# Reshaping a minibinder along the strand of a dehydratase

The target is a 3-hydroxyacyl-[acyl-carrier-protein] dehydratase from Actinophytocola, or possibly one domain of it: MLLLDEVTGLVTGQRLTATRTAVAGEPWGPAPLVESWCQAAGVLALHGTDPAPGRVLLLGAVHGAELAGAVAPGDVVEHRVTLSRADPGSAVLTGESVVDGRVVLLVRRVVVAVREREAADG

The starting design is a 70-residue minibinder: MKIDLPFNEELFDEETIDELFKDYPDGETTALLFIIIFDGNKIYFALAEVKYNKKTKELTIIPKYPSVYQ

Backbone model:
């Protein structure tokens, strides 16, 4: 499920900001928060590099994720993602998620590998 | 217990795992591993806690929270 409402800023190949409003009834514990941020990171990692000609696979390892605060229903979570390195088929990203000016998630480094899969794989 | 996750060894070959953990120390590391699959108009996401031993190349995937299929 997509956990992003709006991309609010985008510098292709450099930075992205995106928001998600925490809806009542959704569990916004540590895992969904990290998932939402990772989706924003994926958007940045793929935007402006290549169109997705079929299935696109992103595999990533999150290093140094720090849960610095909590997300409550009604909060607008702003994800801030910076691309710090891009190589063919891989990228390194970093960033944070913020609610009302307070950091709730800090991600020191995400290493991603971009793979393409043929849609006919069944 | 069966858990229907998109994680399998073919998606995480040795070359990919080496790239993802390139800068980690030689000992055992705990990290969060994720996968995003764009399949037409659908997005699949899975997040798993993993233990990776860079010296032995052993990867253990522990499905802590099943992926969200909405």
């Amino acid at each position: 499920m997509l956990l992003l409402d709006e991309v609010t800023g985008l510098v292709t190949g450099q930075r992205l900001t995106a928001t998600r409003t925490a809806v009542a009834g959704e569990p916004w514990g540590p895992a969904p928060l990290v998932e939402s941020w990772c989706q924003a990171a994926g958007v940045l990692a793929l935007h402006g590099t290549d169109p997705a000609p079929g299935r696109v696979l992103l595999l990533g390892a999150v290093h140094g994720a720090e849960l610095a605060g909590a997300v409550a229903p009604g909060d607008v979570v702003e994800h801030r993602v910076t691309l710090s390195r891009a190589d063919p088929g891989s990228a390194v990203l970093t960033g944070e998620s913020v609610v009302d000016g307070r950091v709730v998630l800090l991600v020191r480094r995400v290493v991603v590998a971009v793979r393409e899969r043929e849609a006919a794989d069944g | 217990m069966k858990i229907d996750l998109p994680f399998n060894e073919e998606l995480f070959d040795e070359e990919t795992i080496d790239e993802l953990f390139k800068d980690y120390p030689d000992g055992e590391t705990t990290a969060l591993l994720f996968i995003i699959i764009f399949d037409g108009n659908k997005i699949y996401f899975a997040l798993a806690e993993v233990k990776y031993n860079k010296k032995t190349k052993e990867l253990t995937i522990i499905p802590k929270y099943p992926s969200v299929y909405q």

Every structure and ranking here comes from a computed prediction of the interface, not from measurement.

The site centres on the target strand running from Arg55 to His63. The binder's first strand lies alongside it, making backbone hydrogen bonds to target Val56, Leu58, Gly60 and Val62, while the binder's first helix covers target Leu59, Val111 and Val112. Each mutant is built from and compared with the best design so far, called the template.

## 1. L20K+I36F+I37M+D39W

Q: What does a lysine in the binder's helix do alongside three replacements in its first strand?

A: The mutant ranks far worse and has no reliable pose. Binder Leu20 normally rests on target Leu59, Gly60, Val111 and Val112, a nonpolar patch that probably suits a charge poorly. D39W also removes the acid that pairs with target Arg55, so no single replacement can take the blame.

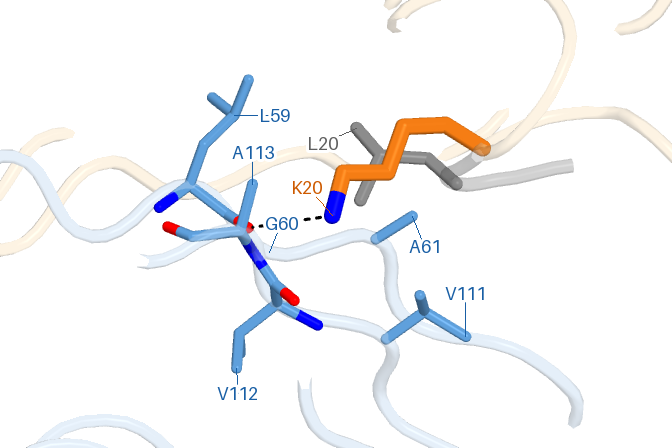
L20K near target Leu59, Gly60, Val111 and Val112, with the old side chain gray, the new one orange and target residues blue. In every panel, a dashed line is a polar contact in that particular model; the text counts only contacts that most of the models share.

## 2. L33Q

Q: Can glutamine stand in for Leu33 in the binder's first strand?

A: It ranks far worse. Leucine lies against target Ala61, whereas the glutamine version cannot be placed with confidence. A polar amide is plausibly a poor partner for alanine's methyl group.

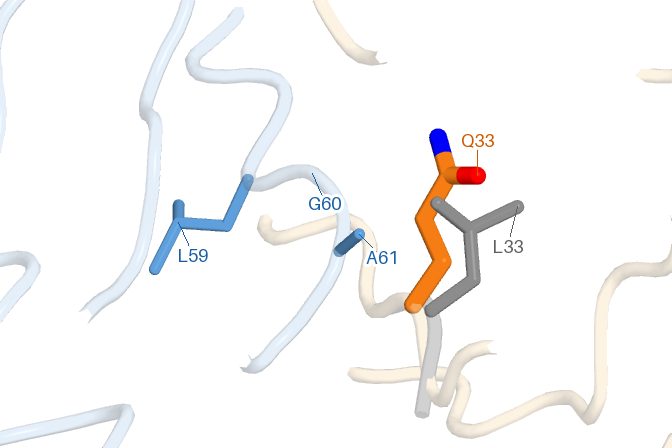
L33Q beside target Leu59, Gly60 and Ala61.

## 3. F34V

Q: What happens when the next binder residue, Phe34, becomes valine?

A: The design ranks worse, and its pose becomes uncertain. The phenyl ring reaches target Cys38, Gly60, Val62 and Val110. Valine generally suits strands, but is probably too short to span this space.

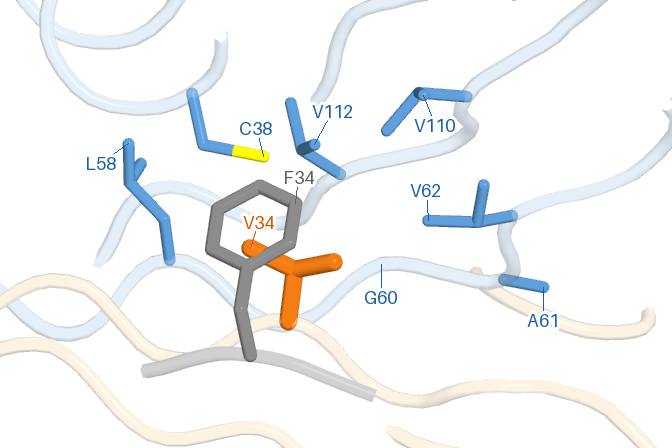
F34V among target Cys38, Gly60, Val62 and Val110.

## 4. Y24K+V68I

Q: How does the binder respond to lysine and isoleucine at two loop positions?

A: This pair ranks better and is carried forward in the new template. Binder Tyr24 both touches and hydrogen-bonds to target His63, while Lys24 keeps only the packing. Neither valine nor isoleucine at binder position 68 holds a steady contact with the target. These contacts do not explain the gain.

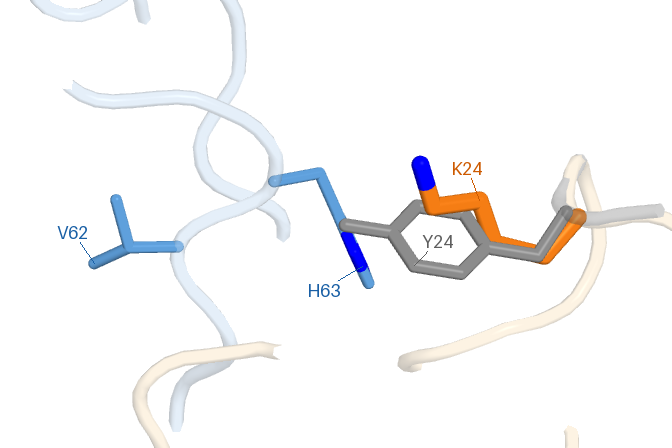
Y24K next to target Val62 and His63.

## 5. I36A

Q: What comes of exchanging Ile36, in the binder's first strand, for alanine?

A: Alanine ranks far worse. The backbone hydrogen bond to target Leu58 survives, but the side chain no longer packs against that residue. Among other shifts, binder Lys22 loses its salt bridge to target Asp87. Strand pairing here appears to need support from side-chain packing.

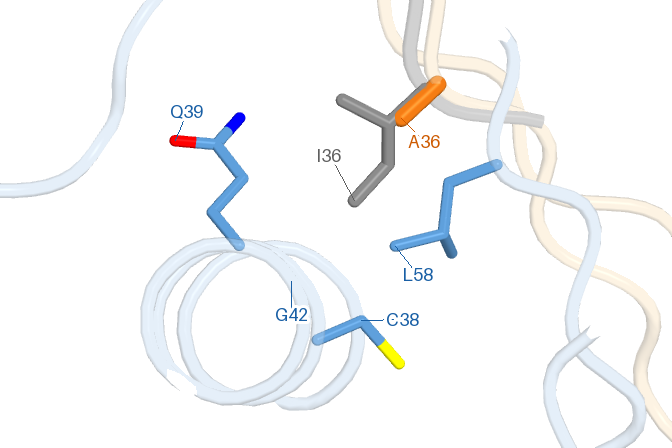
I36A with target Cys38, Gln39, Gly42 and Leu58.

## 6. F12L+L20M+F21H+L32V

Q: How do four replacements across a binder loop, the helix and the first strand fare?

A: Together they rank far worse, leaving no dependable model of the complex. In the template, binder Phe12 and Leu20 share target Leu59, binder Phe21 meets target Ala61 and His63, and binder Leu32 pairs with target Val62. Reshaping so much of this surface may spoil its fit, even though most of the new residues are hydrophobic.

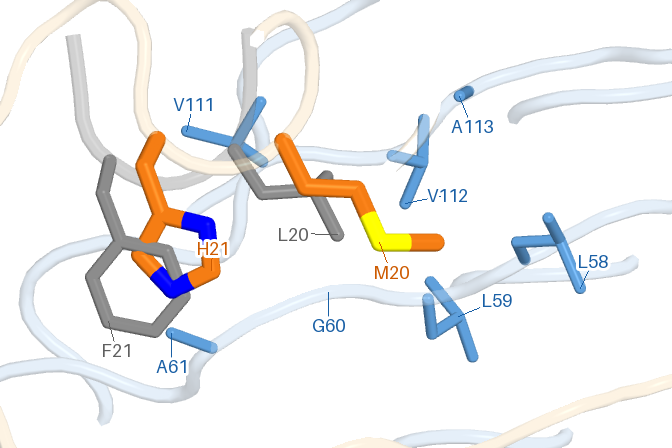
L20M and F21H near target Leu59, Gly60, Ala61, Val111 and Val112.

## 7. F12K+K22D

Q: What if the binder's loops take lysine at position 12 and aspartate at 22?

A: The result ranks far worse. Binder Phe12 offers target Leu59 a nonpolar ring, and binder Lys22 forms a salt bridge with target Asp87, though it also sits near target Arg85. The replacements could put a charge against leucine and an acid beside an acid, but the pose is too uncertain to confirm either.

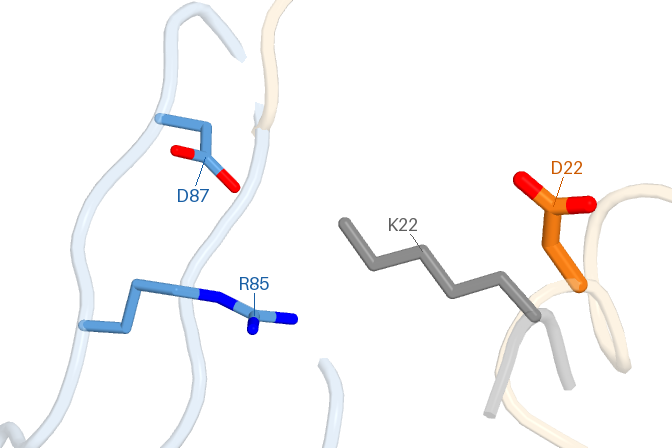
K22D laid onto the template's pose, with target Arg85 and Asp87.

## 8. L11I+L20R+F34Y+Y65V

Q: What is the effect of changing a binder loop, the helix and two strands at once?

A: This combination ranks far worse and finds no convincing position on the target. Binder Arg20 would bring a charge to the patch around target Val111, and binder Tyr34 would add a hydroxyl near target Cys38 and Val110. Either could be costly. Binder Leu11 also has a contact at stake, with target Leu57, while binder Tyr65 has no steady one in this template.

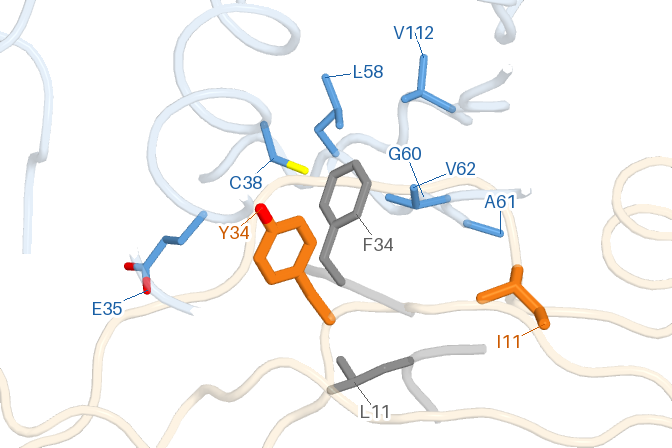
F34Y and L11I laid onto the template's pose, with target Glu35, Cys38, Leu58 and Val62.

## 9. M1E

Q: Does glutamate at the binder's N-terminus make a difference?

A: It ranks about the same, so the template stays. Neither the old nor the new side chain steadily touches the target, which probably explains the tolerance for a charge.

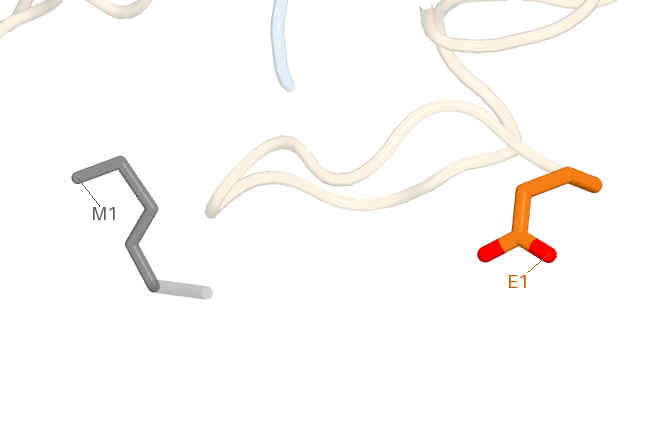
M1E with the old binder laid onto the new pose and no target residue near enough to draw.

## 10. K22R+F34I

Q: How do arginine in a binder loop and isoleucine in the first strand work out?

A: They rank far worse. Binder Arg22 keeps the salt bridge to target Asp87 and adds a hydrogen bond to target Ser90. Binder Ile34 retains its backbone bond and still touches target Cys38 and Val62, but gives up packing on target Leu58, Gly60 and Val110. Given the F34V result, the missing ring is the likelier cause, though this pair does not isolate it.

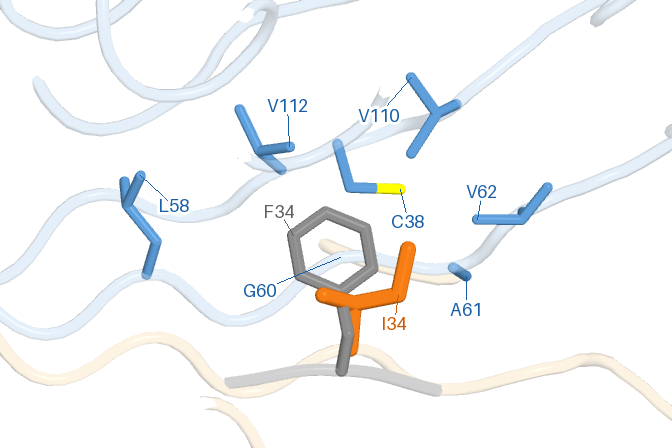
F34I among target Cys38, Leu58, Gly60, Val62 and Val110.

## 11. K24L+F34K+I37Y+F45N

Q: What follows from one loop replacement and three across the binder's first two strands?

A: The mutant ranks far worse, with no trustworthy pose. Binder Phe34 and Phe45 both lean on target Cys38, and the latter also on target Glu35. Two polar replacements probably strip that target helix of its aromatic cover. The other changes, beside target His63 and Leu57, may contribute too.

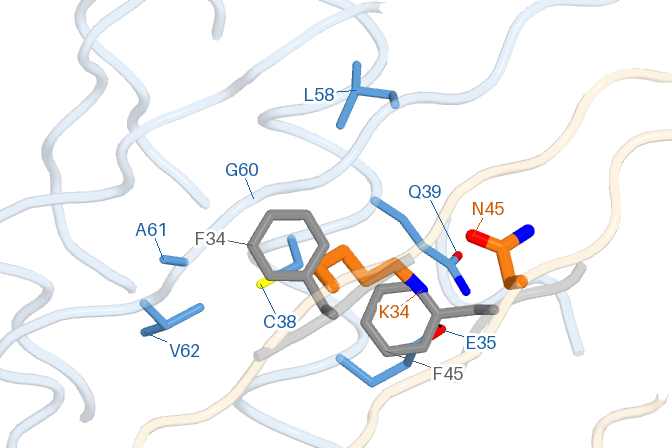
F34K and F45N near target Glu35, Cys38, Gln39 and Val62.

## 12. F34Y+L47R

Q: How does tyrosine at binder position 34 fare with arginine in the second strand?

A: This pairing ranks far worse, and the complex is left unresolved. The surroundings of binder Phe34 are largely nonpolar and may lack room or a partner for a hydroxyl. Binder Leu47 only grazes target Ala31 and Val34, but a charge there could also be unwelcome.

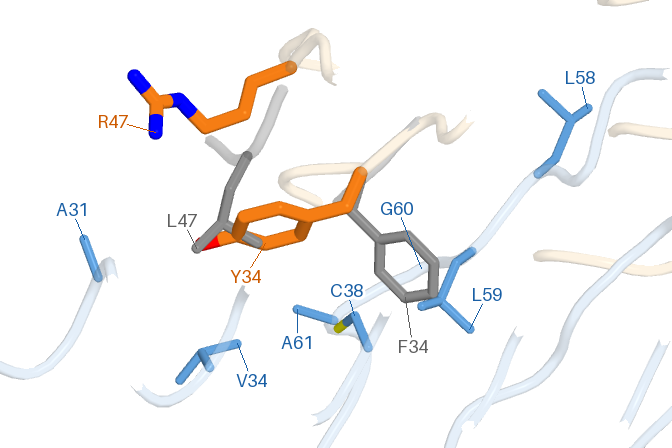
F34Y+L47R with target Ala31, Val34, Cys38 and Gly60.

## 13. L33T

Q: What does threonine do in place of the binder's strand residue Leu33?

A: Threonine ranks worse. It still touches target Ala61, but binder Phe21 loses contact with target Ala61 and His63, and binder Asp39 stops packing against target Arg55. Together with L33Q, this suggests that leucine's nonpolar bulk helps seat the surrounding interface.

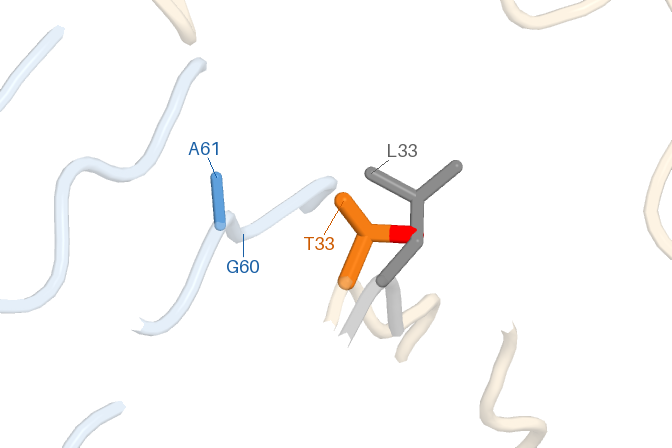
L33T beside target Gly60 and Ala61.

## 14. E10D

Q: Does shortening the binder's loop residue Glu10 to aspartate matter?

A: The ranking is essentially unchanged, and the replacement is not kept. Both acids lack a steady target contact. Binder Ile37 picks up packing against target Arg55, with no evident benefit.

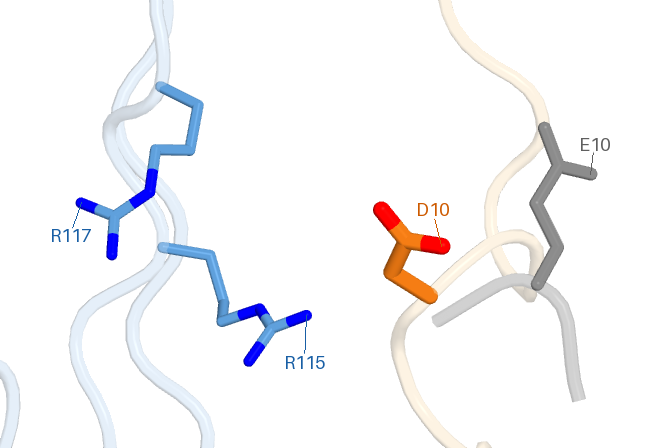
E10D with target Arg115 and Arg117.

## 15. I36L

Q: What happens when Ile36 in the binder's first strand becomes its isomer, leucine?

A: Leucine ranks better and joins the template. It preserves both the backbone bond and the packing with target Leu58, and also reaches target Gln39. Nearby, binder Phe38 gains contact with target Gly42 and Val43. Moving the branch one carbon outward seems to improve the fit against the target helix.

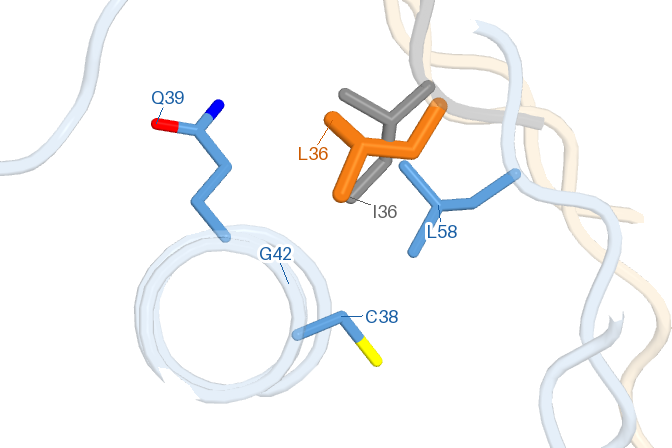
I36L with target Cys38, Gln39, Gly42 and Leu58.

## 16. T16V+D23K+G40T+P63R

Q: What comes of four replacements spread over the binder's helix, two loops and third strand?

A: The mutant ranks far better, and all four pass into the template. Binder Val16 stays against target Leu59 and trades threonine's hydrogen bond to target Arg115 for packing. Binder Lys23 still touches target Arg109, but loses aspartate's salt bridge to it and sits near the like charge of target Arg85. Binder Thr40 just brushes target Gly54, and binder Arg63 makes no lasting contact.

Farther away, binder Leu47, Ile68 and Tyr69 gain contacts with target Ala31, Pro32 and Met1, respectively, while binder Phe21 and Lys22 lose theirs with target Ala61 and Asp87. Broader packing may outweigh the lost charge pairs, but the credit cannot be assigned to one replacement.

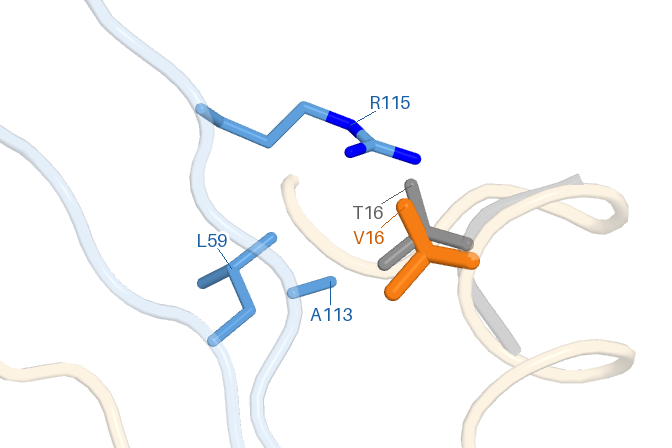
T16V near target Leu59, Ala113 and Arg115.

## 17. F34L

Q: Can leucine take over from Phe34 in the binder's first strand?

A: This single replacement ranks far worse. Leucine keeps the backbone bond and the contacts with target Cys38 and Gly60, but falls short of target Val62, Val110 and Val112. Binder Phe38 also loses target Val43 and Leu58. As with valine, being hydrophobic is apparently insufficient without the ring's reach and shape.

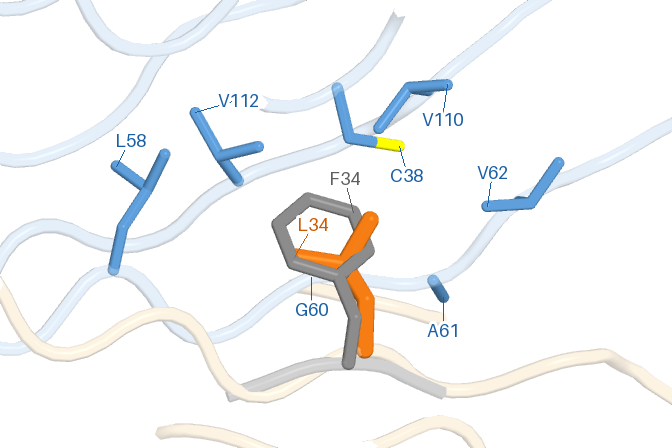
F34L among target Cys38, Gly60, Val62, Val110 and Val112.

## 18. L33F+I37M

Q: How does the binder's first strand take to phenylalanine at 33 and methionine at 37?

A: The pair ranks worse. Like their predecessors, binder Phe33 touches target Ala61 and binder Met37 touches target Arg55 and Leu57, so the local contacts offer no explanation. Binder Tyr69 loses packing with target Leu3 and a hydrogen bond to target Arg20, perhaps reflecting a shift in how the binder sits.

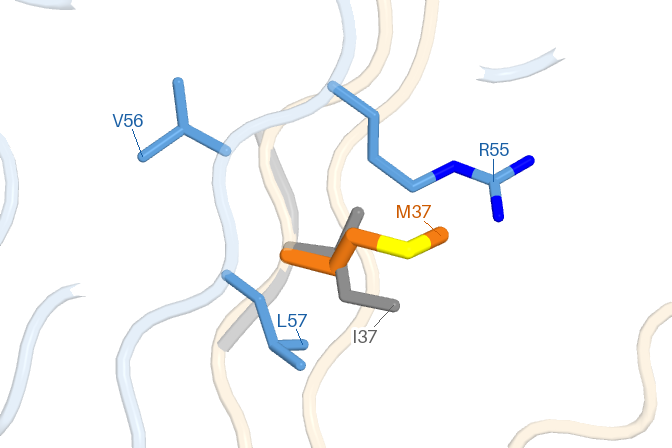
I37M beside target Arg55, Val56 and Leu57.

## What this target wants from a binder

The best design is mutant 16, which carries T16V+D23K+Y24K+I36L+G40T+P63R+V68I and ranks far better than the start, with a confidently predicted interface: MKIDLPFNEELFDEEVIDELFKKKPDGETTALLFILIFDTNKIYFALAEVKYNKKTKELTIIRKYPSIYQ

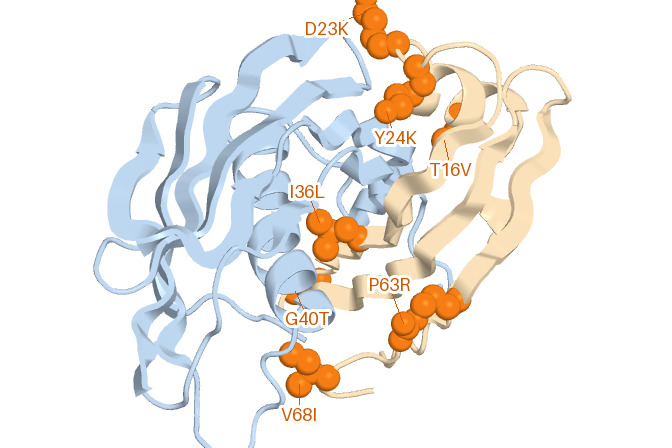
The final complex, with the target pale blue, the binder pale orange and the side chains that differ from the start as orange spheres.

The predictions favor a binder strand paired with target Val56 through Val62 and lined with well-fitted nonpolar side chains. The clearest preference is phenylalanine at binder position 34, bridging target Cys38, Val62, Val110 and Val112. At binder position 36, leucine outranks isoleucine, which far outranks alanine. Leucine is also the best residue tried at 33.

Around that strand, the favored design covers target Leu59 with binder Leu11, Phe12, Val16 and Leu20, and lays binder Phe38 and Phe45 against the target helix. Binder Asp39 pairs with target Arg55, while binder Ile68 and Tyr69 extend the interface to the target's N-terminal region. These roles rest on modelled contacts and combined replacements, so they are less certain.

The predictions argue against shrinking binder positions 34 or 36 and against polar residues at 33. More tentatively, they disfavor tyrosine at 34 and charges at 12, 20 or 34. Binder positions 1 and 10 tolerate the replacements tried, and predicted binding can improve even when a peripheral hydrogen bond or salt bridge is lost, as it does here with the nonpolar centre intact.